Side chain by side chain: an antibody against a TIGR01244 family phosphatase

The target was a TIGR01244 family phosphatase from Halomonadaceae, or possibly one domain of it: MTIQQVEDGVGLSGAMTAEDLENAQQQGFQALICNRRPAESADHDEQALAQKAQSLGLSWTCIPVATGEYSDADVAAFHEALETLPRPLLIFCRSGRRSIHLWALARIRHDGEQPETVLERMRALGHDPETLRPLLEPAGGSPDPE

The starting binder was an antibody Fv: VH: QVQLLESGAELARPGASVKLSCKASGYTFTSKAMQWVRQRPGQGLEWIGAIFIRYGSTRYSQKFKGKATLTADTSSSTASMQLSSLASEDSAVYYCARGAGELDYWGQGTSVTVSS VL: DIQMTQSPSSLSASLGGKVTITCKANQDIDDELAWYQHKPGKGPRLLIYYASALQSGISSRFSGSGSGRDYSFSISNLEPEDAATYYCLQYLNFLFTFGGGTKLEIK

Predicted complex (target, then binder):
Amino acid sequence: MTIQQVEDGVGLSGAMTAEDLENAQQQGFQALICNRRPAESADHDEQALAQKAQSLGLSWTCIPVATGEYSDADVAAFHEALETLPRPLLIFCRSGRRSIHLWALARIRHDGEQPETVLERMRALGHDPETLRPLLEPAGGSPDPE
Amino acid sequence: QVQLLESGAELARPGASVKLSCKASGYTFTSKAMQWVRQRPGQGLEWIGAIFIRYGSTRYSQKFKGKATLTADTSSSTASMQLSSLASEDSAVYYCARGAGELDYWGQGTSVTVSS
Amino acid sequence: DIQMTQSPSSLSASLGGKVTITCKANQDIDDELAWYQHKPGKGPRLLIYYASALQSGISSRFSGSGSGRDYSFSISNLEPEDAATYYCLQYLNFLFTFGGGTKLEIK
Repeated sequence: MTIQQVEDGVGLSGAMTAEDLENAQQQGFQALICNRRPAESADHDEQALAQKAQSLGLSWTCIPVATGEYSDADVAAFHEALETLPRPLLIFCRSGRRSIHLWALARIRHDGEQPETVLERMRALGHDPETLRPLLEPAGGSPDPE
Repeated sequence: QVQLLESGAELARPGASVKLSCKASGYTFTSKAMQWVRQRPGQGLEWIGAIFIRYGSTRYSQKFKGKATLTADTSSSTASMQLSSLASEDSAVYYCARGAGELDYWGQGTSVTVSS
Repeated sequence: DIQMTQSPSSLSASLGGKVTITCKANQDIDDELAWYQHKPGKGPRLLIYYASALQSGISSRFSGSGSGRDYSFSISNLEPEDAATYYCLQYLNFLFTFGGGTKLEIK
């Protein structure tokens, strides 16, 4: 299991096993945000992981999305989780791409961060900013009053 | 039920343009990207490009830059592709398909025939 | 550009048998790969996404595997309706490439 630091108190991972949850708990993580779809992997992996997280005292939130298909409700729920879950928290999906996309959109749309600053952080983590750029609204996609 | 209904067959002369349409129903039109794919006679599938409808942005295969132009009309839930400067090589069946990654629903295909 | 080499280009198999089709990318595509069934006169049908995830409503006789650059697709317990052309699609970074296709005949 490889965890990259996205920001202070937020780690990013790919697919996780029950052993990975134990390792994350031992590293001090207190919450997880899962962005995988229920039918995406073998049966009961998500349910088993949620149960394991509870047994370890970890907060568990699932916001399932398809690649490149992030509704306003999904982004808002992700932002709420970033703001309310205990830290440090770990966001994950199969490869980390959907999770880093949701993180980026949450910071731009709800926190007013500049798109190019967020895209640069994605690039520094090895995630191509061009995978997100088609999903940015004109004028940055943030609440005005710019 | 999700449905993508493509426009009818097109006959065109070399050098002309055509506009193909794909009317979506059974889902929120802006929640998904729309892709365009063609199949020339006896050939495999070729990707043309994508429109991310909520955002209005597009991506094109390098081969189809300048050939294809993708648009969408949210009021009619219709995605469109204009093909310009048609040549015989553009004779094919053209599909629309929804999704930004895997393409889970496809139209029935529109035949375009370019003849002198 | 990402290139996909799909093999074989055609094959024949018996009812109840099993077939395996491969796709190889010229670079790592991070499991961003789907498999499609295409029959004449119809739009393609999604079977597998993320290299191994079975699409809703698709028979478990279809399966996918692989990682990195090397991917496989299998159909077990072949039925007559499996006669079709099969394609892989890589969708890394929203720049898509199909494999060349595999025409499957059932004898």

Heavy and light chain residues carry the prefixes H: and L:, and target residues have none. Numbering runs sequentially along each chain. All structures and outcomes here were computed, and none was measured in a laboratory.

The site combined charged and nonpolar surfaces. The light chain faced a basic patch of Arg94, Arg97 and Arg98. The heavy chain's CDR-H2 loop lay over the nonpolar Pro134 and Leu135, while H:Lys32 and H:Glu102 formed salt bridges with Glu69 and Arg37, respectively. Each variant was built from and compared with the incumbent, the best design so far.

With L:Asp30Gln, in CDR-L1, predicted binding was stronger. The aspartate had hydrogen bonded to Ser95, whereas the neutral glutamine only grazed Arg94 and Ser95, so the contacts did not explain the gain. This variant became the incumbent.

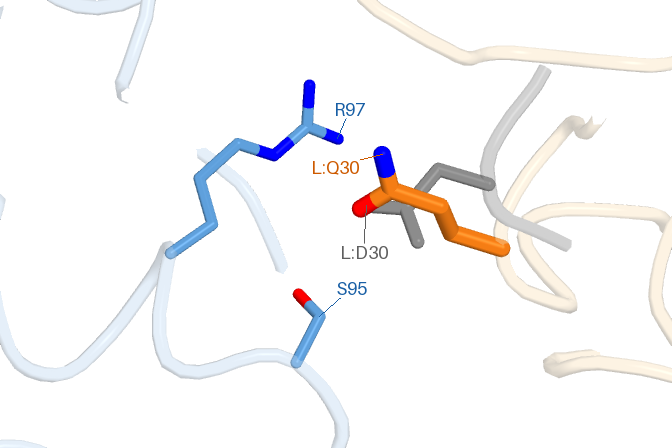
L:Asp30Gln beside Ser95 and Arg97, with the old side chain in gray, the new one in orange and target residues in blue. Each close-up shows one of several predicted models, with close polar atoms joined by dashes; the text counts only contacts that most of the models share.

H:Tyr55Arg, in CDR-H2, made predicted affinity fall sharply and was discarded. The tyrosine had hydrogen bonded to Arg109 and rested against Leu135, Leu136 and Glu137. Arginine kept only the Leu136 contact, adding a hydrogen bond to its backbone. Losing the ring's packing while bringing a positive charge near Arg109 probably accounted for the fall.

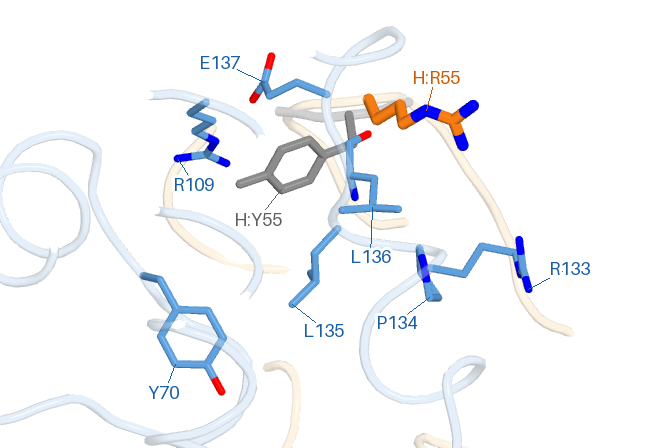
H:Tyr55Arg with Tyr70, Arg109 and the stretch from Arg133 to Glu137.

L:Gln30Asp + L:Asp31Asn left predicted binding about the same, and the incumbent stayed. L:Asp31 had formed a salt bridge with Arg94, which asparagine scarcely reached. However, the restored L:Asp30 and the neighboring L:Glu32 both picked up salt bridges to Arg94, suggesting that nearby acids could cover for the missing one.

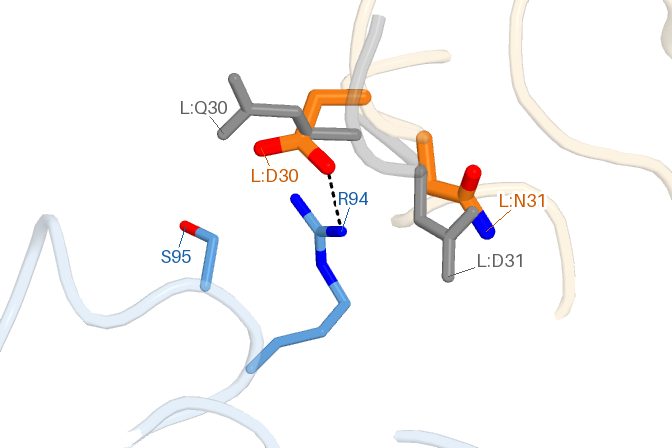
L:Gln30Asp + L:Asp31Asn next to Arg94 and Ser95.

H:Phe52Met, in CDR-H2, was computed to be unfavorable and was not kept. Phenylalanine had covered Pro134 and Leu135, but methionine reached only the leucine. Aromatic faces stack well against proline rings, which may be why a flexible side chain served less well despite being hydrophobic.

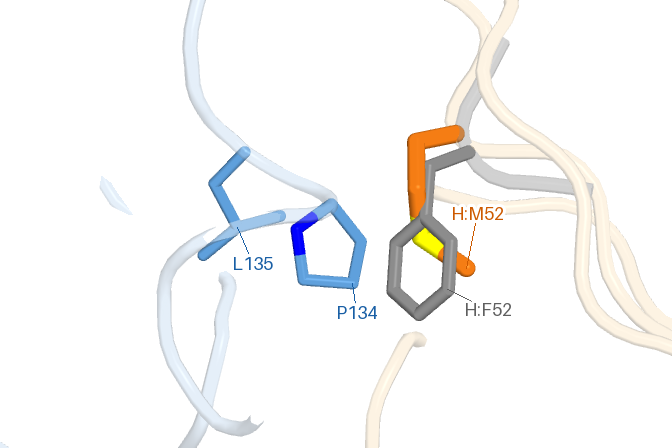
H:Phe52Met beside Pro134 and Leu135.

For L:Asp31Gly + L:Tyr49Gly, predicted binding was weaker, and the incumbent stood. The first edit removed the salt bridge to Arg94, and the second removed a framework ring that had leaned on Arg37. Glycine has no side chain to replace either, and the cost could not be divided between the edits.

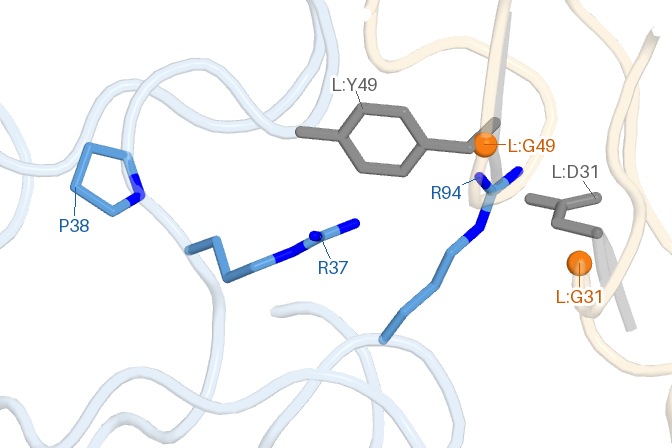
L:Asp31Gly + L:Tyr49Gly with Arg37, Pro38 and Arg94.

L:Phe94His, in CDR-L3, lowered predicted affinity and was dropped. Phenylalanine had touched Gly68, Thr131 and Pro134. Histidine held on to Thr131 and hydrogen bonded to its backbone, but let go of the others. The new bond apparently did not repay the packing lost with a smaller, more polar ring.

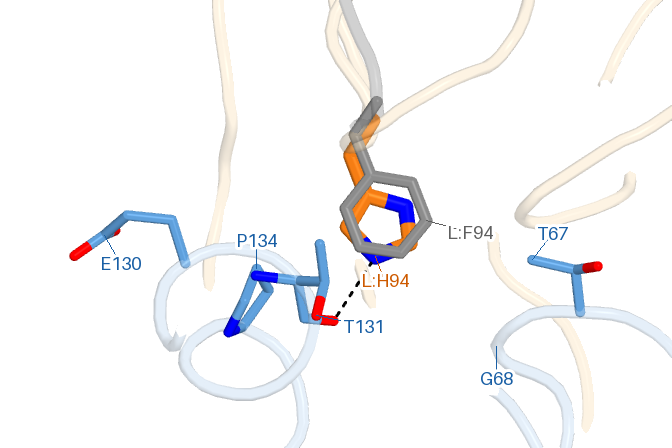
L:Phe94His among Thr67, Gly68, Glu130, Thr131 and Pro134.

With L:Asp31Asn alone, predicted binding was much weaker, and the variant was rejected. Asparagine, close to aspartate in shape, still lay against Arg94 but could not form the salt bridge, which pointed to charge as the property that mattered. The same edit had been tolerated alongside L:Gln30Asp, probably because other acids then engaged Arg94.

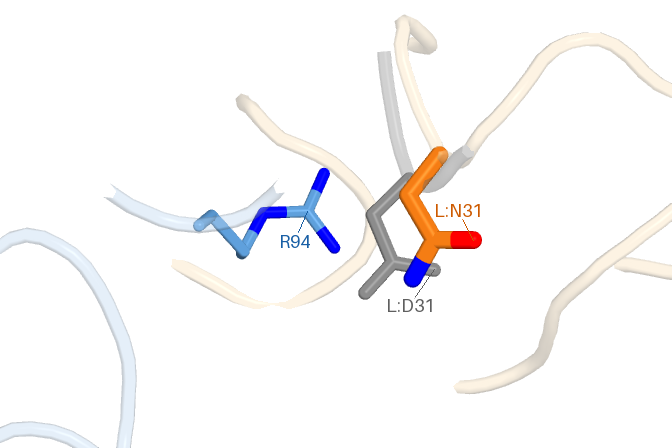
L:Asp31Asn beside Arg94.

L:Asp31Lys + L:Leu92Arg was computed to be highly unfavorable and was set aside. In the incumbent, L:Asp31 paired with Arg94 and L:Leu92, in CDR-L3, just brushed Arg97. The variant could not be placed reliably on the target, so its contacts were unknown. Repulsion between the added positive charges and the basic patch was a plausible cause.

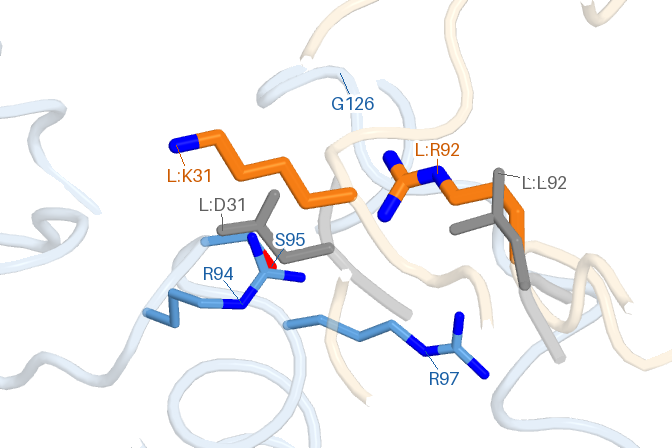
L:Asp31Lys + L:Leu92Arg with Arg94, Ser95, Arg97 and Gly126.

H:Thr28Val, in CDR-H1, made little difference to predicted affinity and was not adopted. Neither side chain made lasting contact with the target, so swapping a hydroxyl for a methyl had little to act on. Elsewhere, H:Tyr55 lost touch with Glu137 at no evident cost.

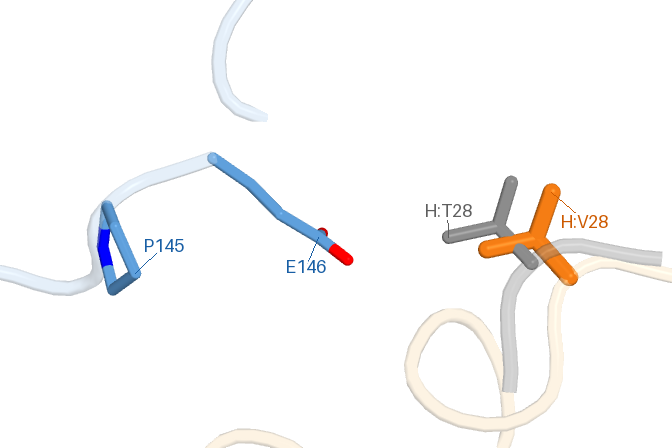
H:Thr28Val shown with Pro145 and Glu146.

H:Ser31Tyr, in the same loop, was computed to be neutral, leaving the incumbent in place. Serine had no consistent partner, while the larger tyrosine reached Ser71. An extra contact at the edge of the site was evidently not enough to help.

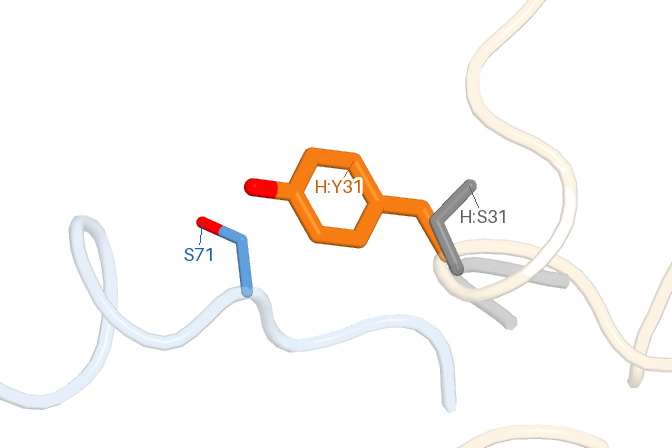
H:Ser31Tyr beside Ser71.

With H:Phe52Asn + L:Ala53Met, predicted affinity fell steeply, and neither edit was kept. The phenylalanine had covered Pro134 and Leu135, and the alanine, in CDR-L2, had sat against Glu40. No dependable arrangement of the new complex emerged. A small polar residue probably suited the nonpolar patch poorly, though crowding by the methionine could also have contributed.

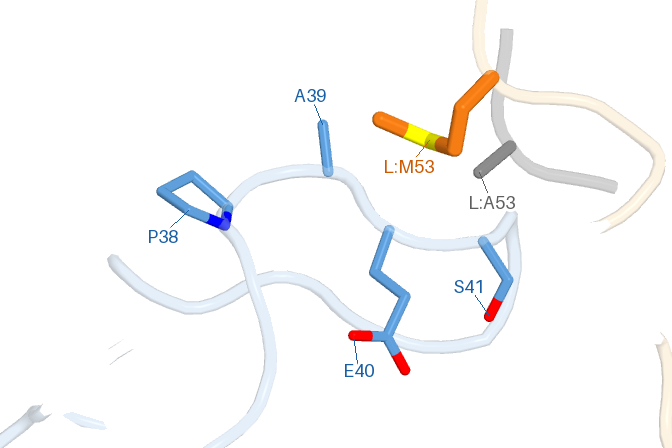
L:Ala53Met with Pro38, Ala39, Glu40 and Ser41.

L:Ser52Asp + L:Leu92Phe strengthened predicted binding, and both edits joined the incumbent. In CDR-L2, a serine that had only skimmed Glu40 and Arg94 gave way to an aspartate that formed a salt bridge with Arg94. In CDR-L3, phenylalanine settled against Arg97, which leucine had hardly reached. Acids and aromatic rings both suit arginine, so either edit or both could have supplied the gain, which came despite H:Tyr55 losing its contact with Glu137.

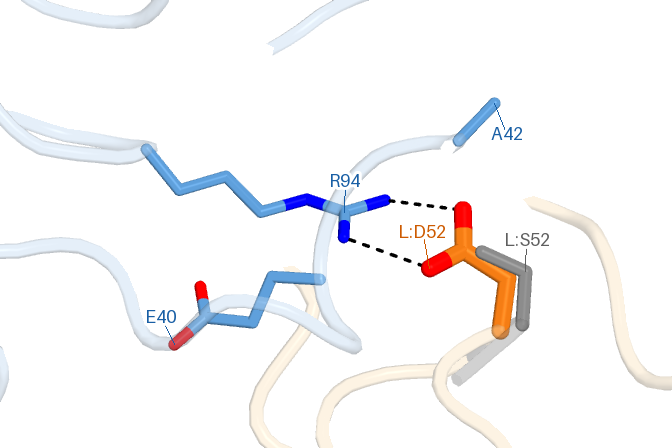
L:Ser52Asp with Glu40, Ala42 and Arg94.

After L:Tyr91Trp, in CDR-L3, predicted affinity held level, and the tyrosine was retained. Either ring made only glancing contact with Thr67. L:Glu32 gained a hydrogen bond to Ser95 and L:Tyr49 met Glu40, while L:Phe94 left Gly68, shifts that brought no clear net benefit.

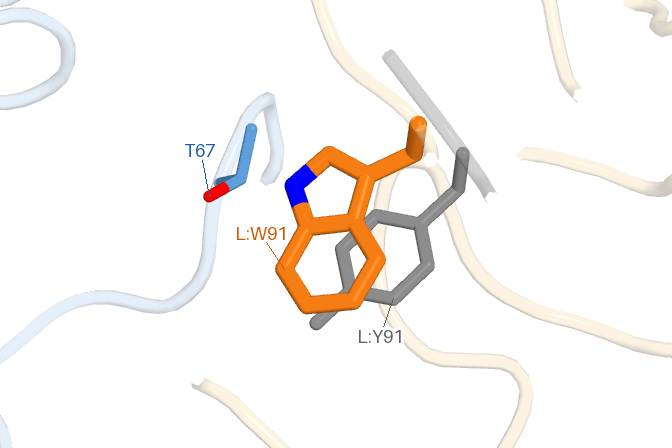
L:Tyr91Trp beside Thr67.

H:Arg59Ile + L:Phe94Tyr left predicted binding essentially unchanged and was not carried forward. In CDR-H2, isoleucine gave up the arginine's salt bridge with Glu130 and most of its contact with Pro134. Tyrosine, unlike the earlier histidine, preserved the packing against Gly68, Thr131 and Pro134 while hydrogen bonding to the Thr131 backbone. L:Gln30 also lost a contact with Ser95. Gains and losses may have canceled, or each may have been small.

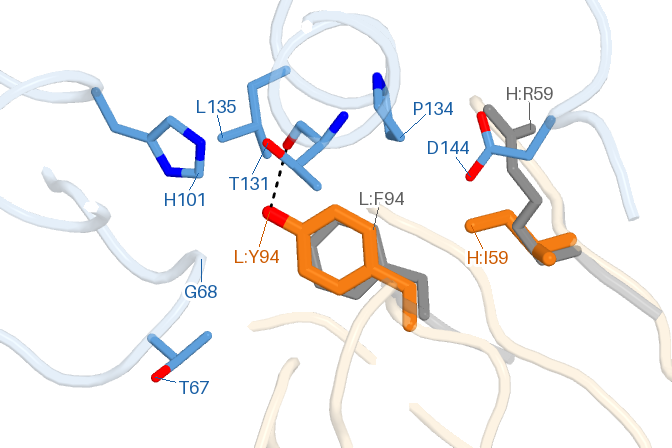
H:Arg59Ile + L:Phe94Tyr with target residues including Gly68, Thr131, Pro134 and Leu135.

L:Ala53Ile was computed to be neither favorable nor unfavorable, so the alanine stayed. It had touched Ala39 and Glu40, and isoleucine touched only Glu40. There seemed to be room for more nonpolar bulk beside this acidic residue, but no reward for it.

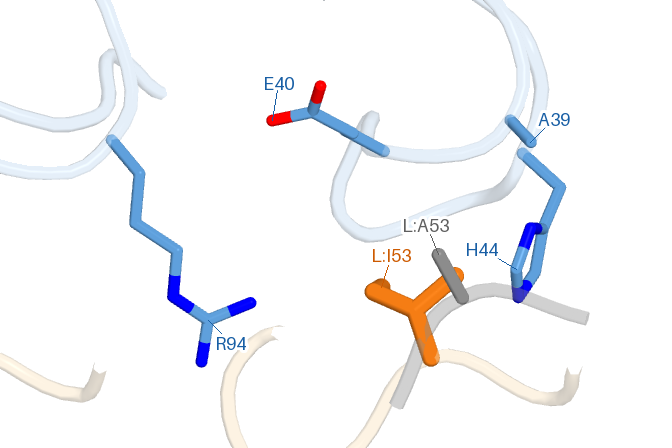
L:Ala53Ile with Ala39, Glu40, His44 and Arg94.

With L:Phe92Met, predicted affinity was about the same, and the incumbent remained. Methionine lay against Arg97 as phenylalanine had, suggesting that this contact did not strictly require an aromatic ring.

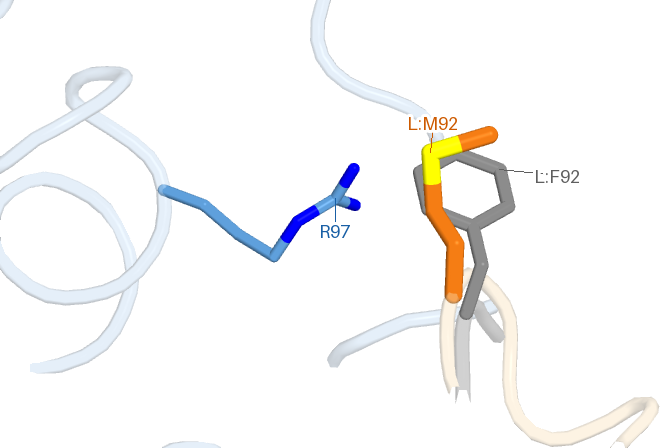
L:Phe92Met beside Arg97.

L:Phe92Trp raised predicted affinity and was adopted. Tryptophan kept the packing against Arg97 and extended to His127, while its backbone hydrogen bonded to Arg97. The broader indole ring probably helped by spanning more surface, but the interface also shifted elsewhere. H:Arg59 met Pro145, and the framework residues H:Tyr60 and H:Lys65 met Asp144. Meanwhile H:Ala100 lost its backbone hydrogen bond to Glu69, L:Gln30 left Ser95 and L:Phe94 left Gly68. The gain therefore may not have been purely local.

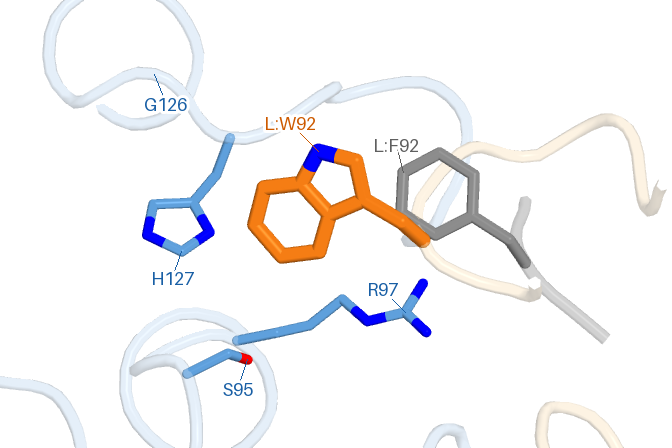
L:Phe92Trp with Ser95, Arg97, Gly126 and His127.

The best design overall carried L:Asp30Gln + L:Ser52Asp + L:Leu92Trp. Its interface was modelled with confidence, and its predicted binding was far stronger than that of the starting antibody.

Its sequence was: VH: QVQLLESGAELARPGASVKLSCKASGYTFTSKAMQWVRQRPGQGLEWIGAIFIRYGSTRYSQKFKGKATLTADTSSSTASMQLSSLASEDSAVYYCARGAGELDYWGQGTSVTVSS VL: DIQMTQSPSSLSASLGGKVTITCKANQDIQDELAWYQHKPGKGPRLLIYYADALQSGISSRFSGSGSGRDYSFSISNLEPEDAATYYCLQYWNFLFTFGGGTKLEIK

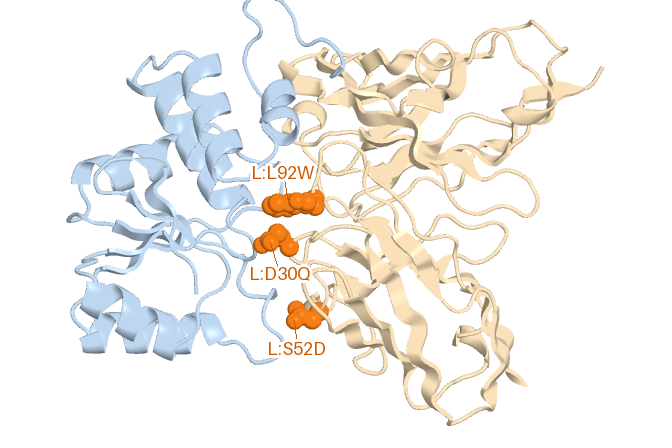
The whole final complex, with the target in pale blue, the binder in pale orange and the side chains that differ from the start as orange spheres.

Taken together, the predictions favored acids facing the target's basic patch, with L:Asp31 and L:Asp52 on Arg94 and L:Glu32 on Arg97, although L:Asp52 was never tested alone. More acid was not always better, since glutamine was preferred at L:30. At L:92 they favored tryptophan, broad enough to cover both Arg97 and His127.

Along the stretch from Thr131 to Leu135, they favored aromatic side chains: phenylalanine at H:52, tyrosine at H:55 with its hydrogen bond to Arg109, and phenylalanine or possibly tyrosine at L:94. The salt bridges of H:Lys32 and H:Glu102 persisted, as did the hydrogen bonds from L:Tyr50 to Thr67 and Arg98, but no edit probed them.

The predictions argued against removing the charge at L:31 without a nearby replacement, adding positive charge near the target's arginines, and trading the rings at H:52, H:55 and L:94 for flexible or much more polar side chains. Extra bulk at H:31, L:53 or L:91, each tried alone, brought no predicted benefit.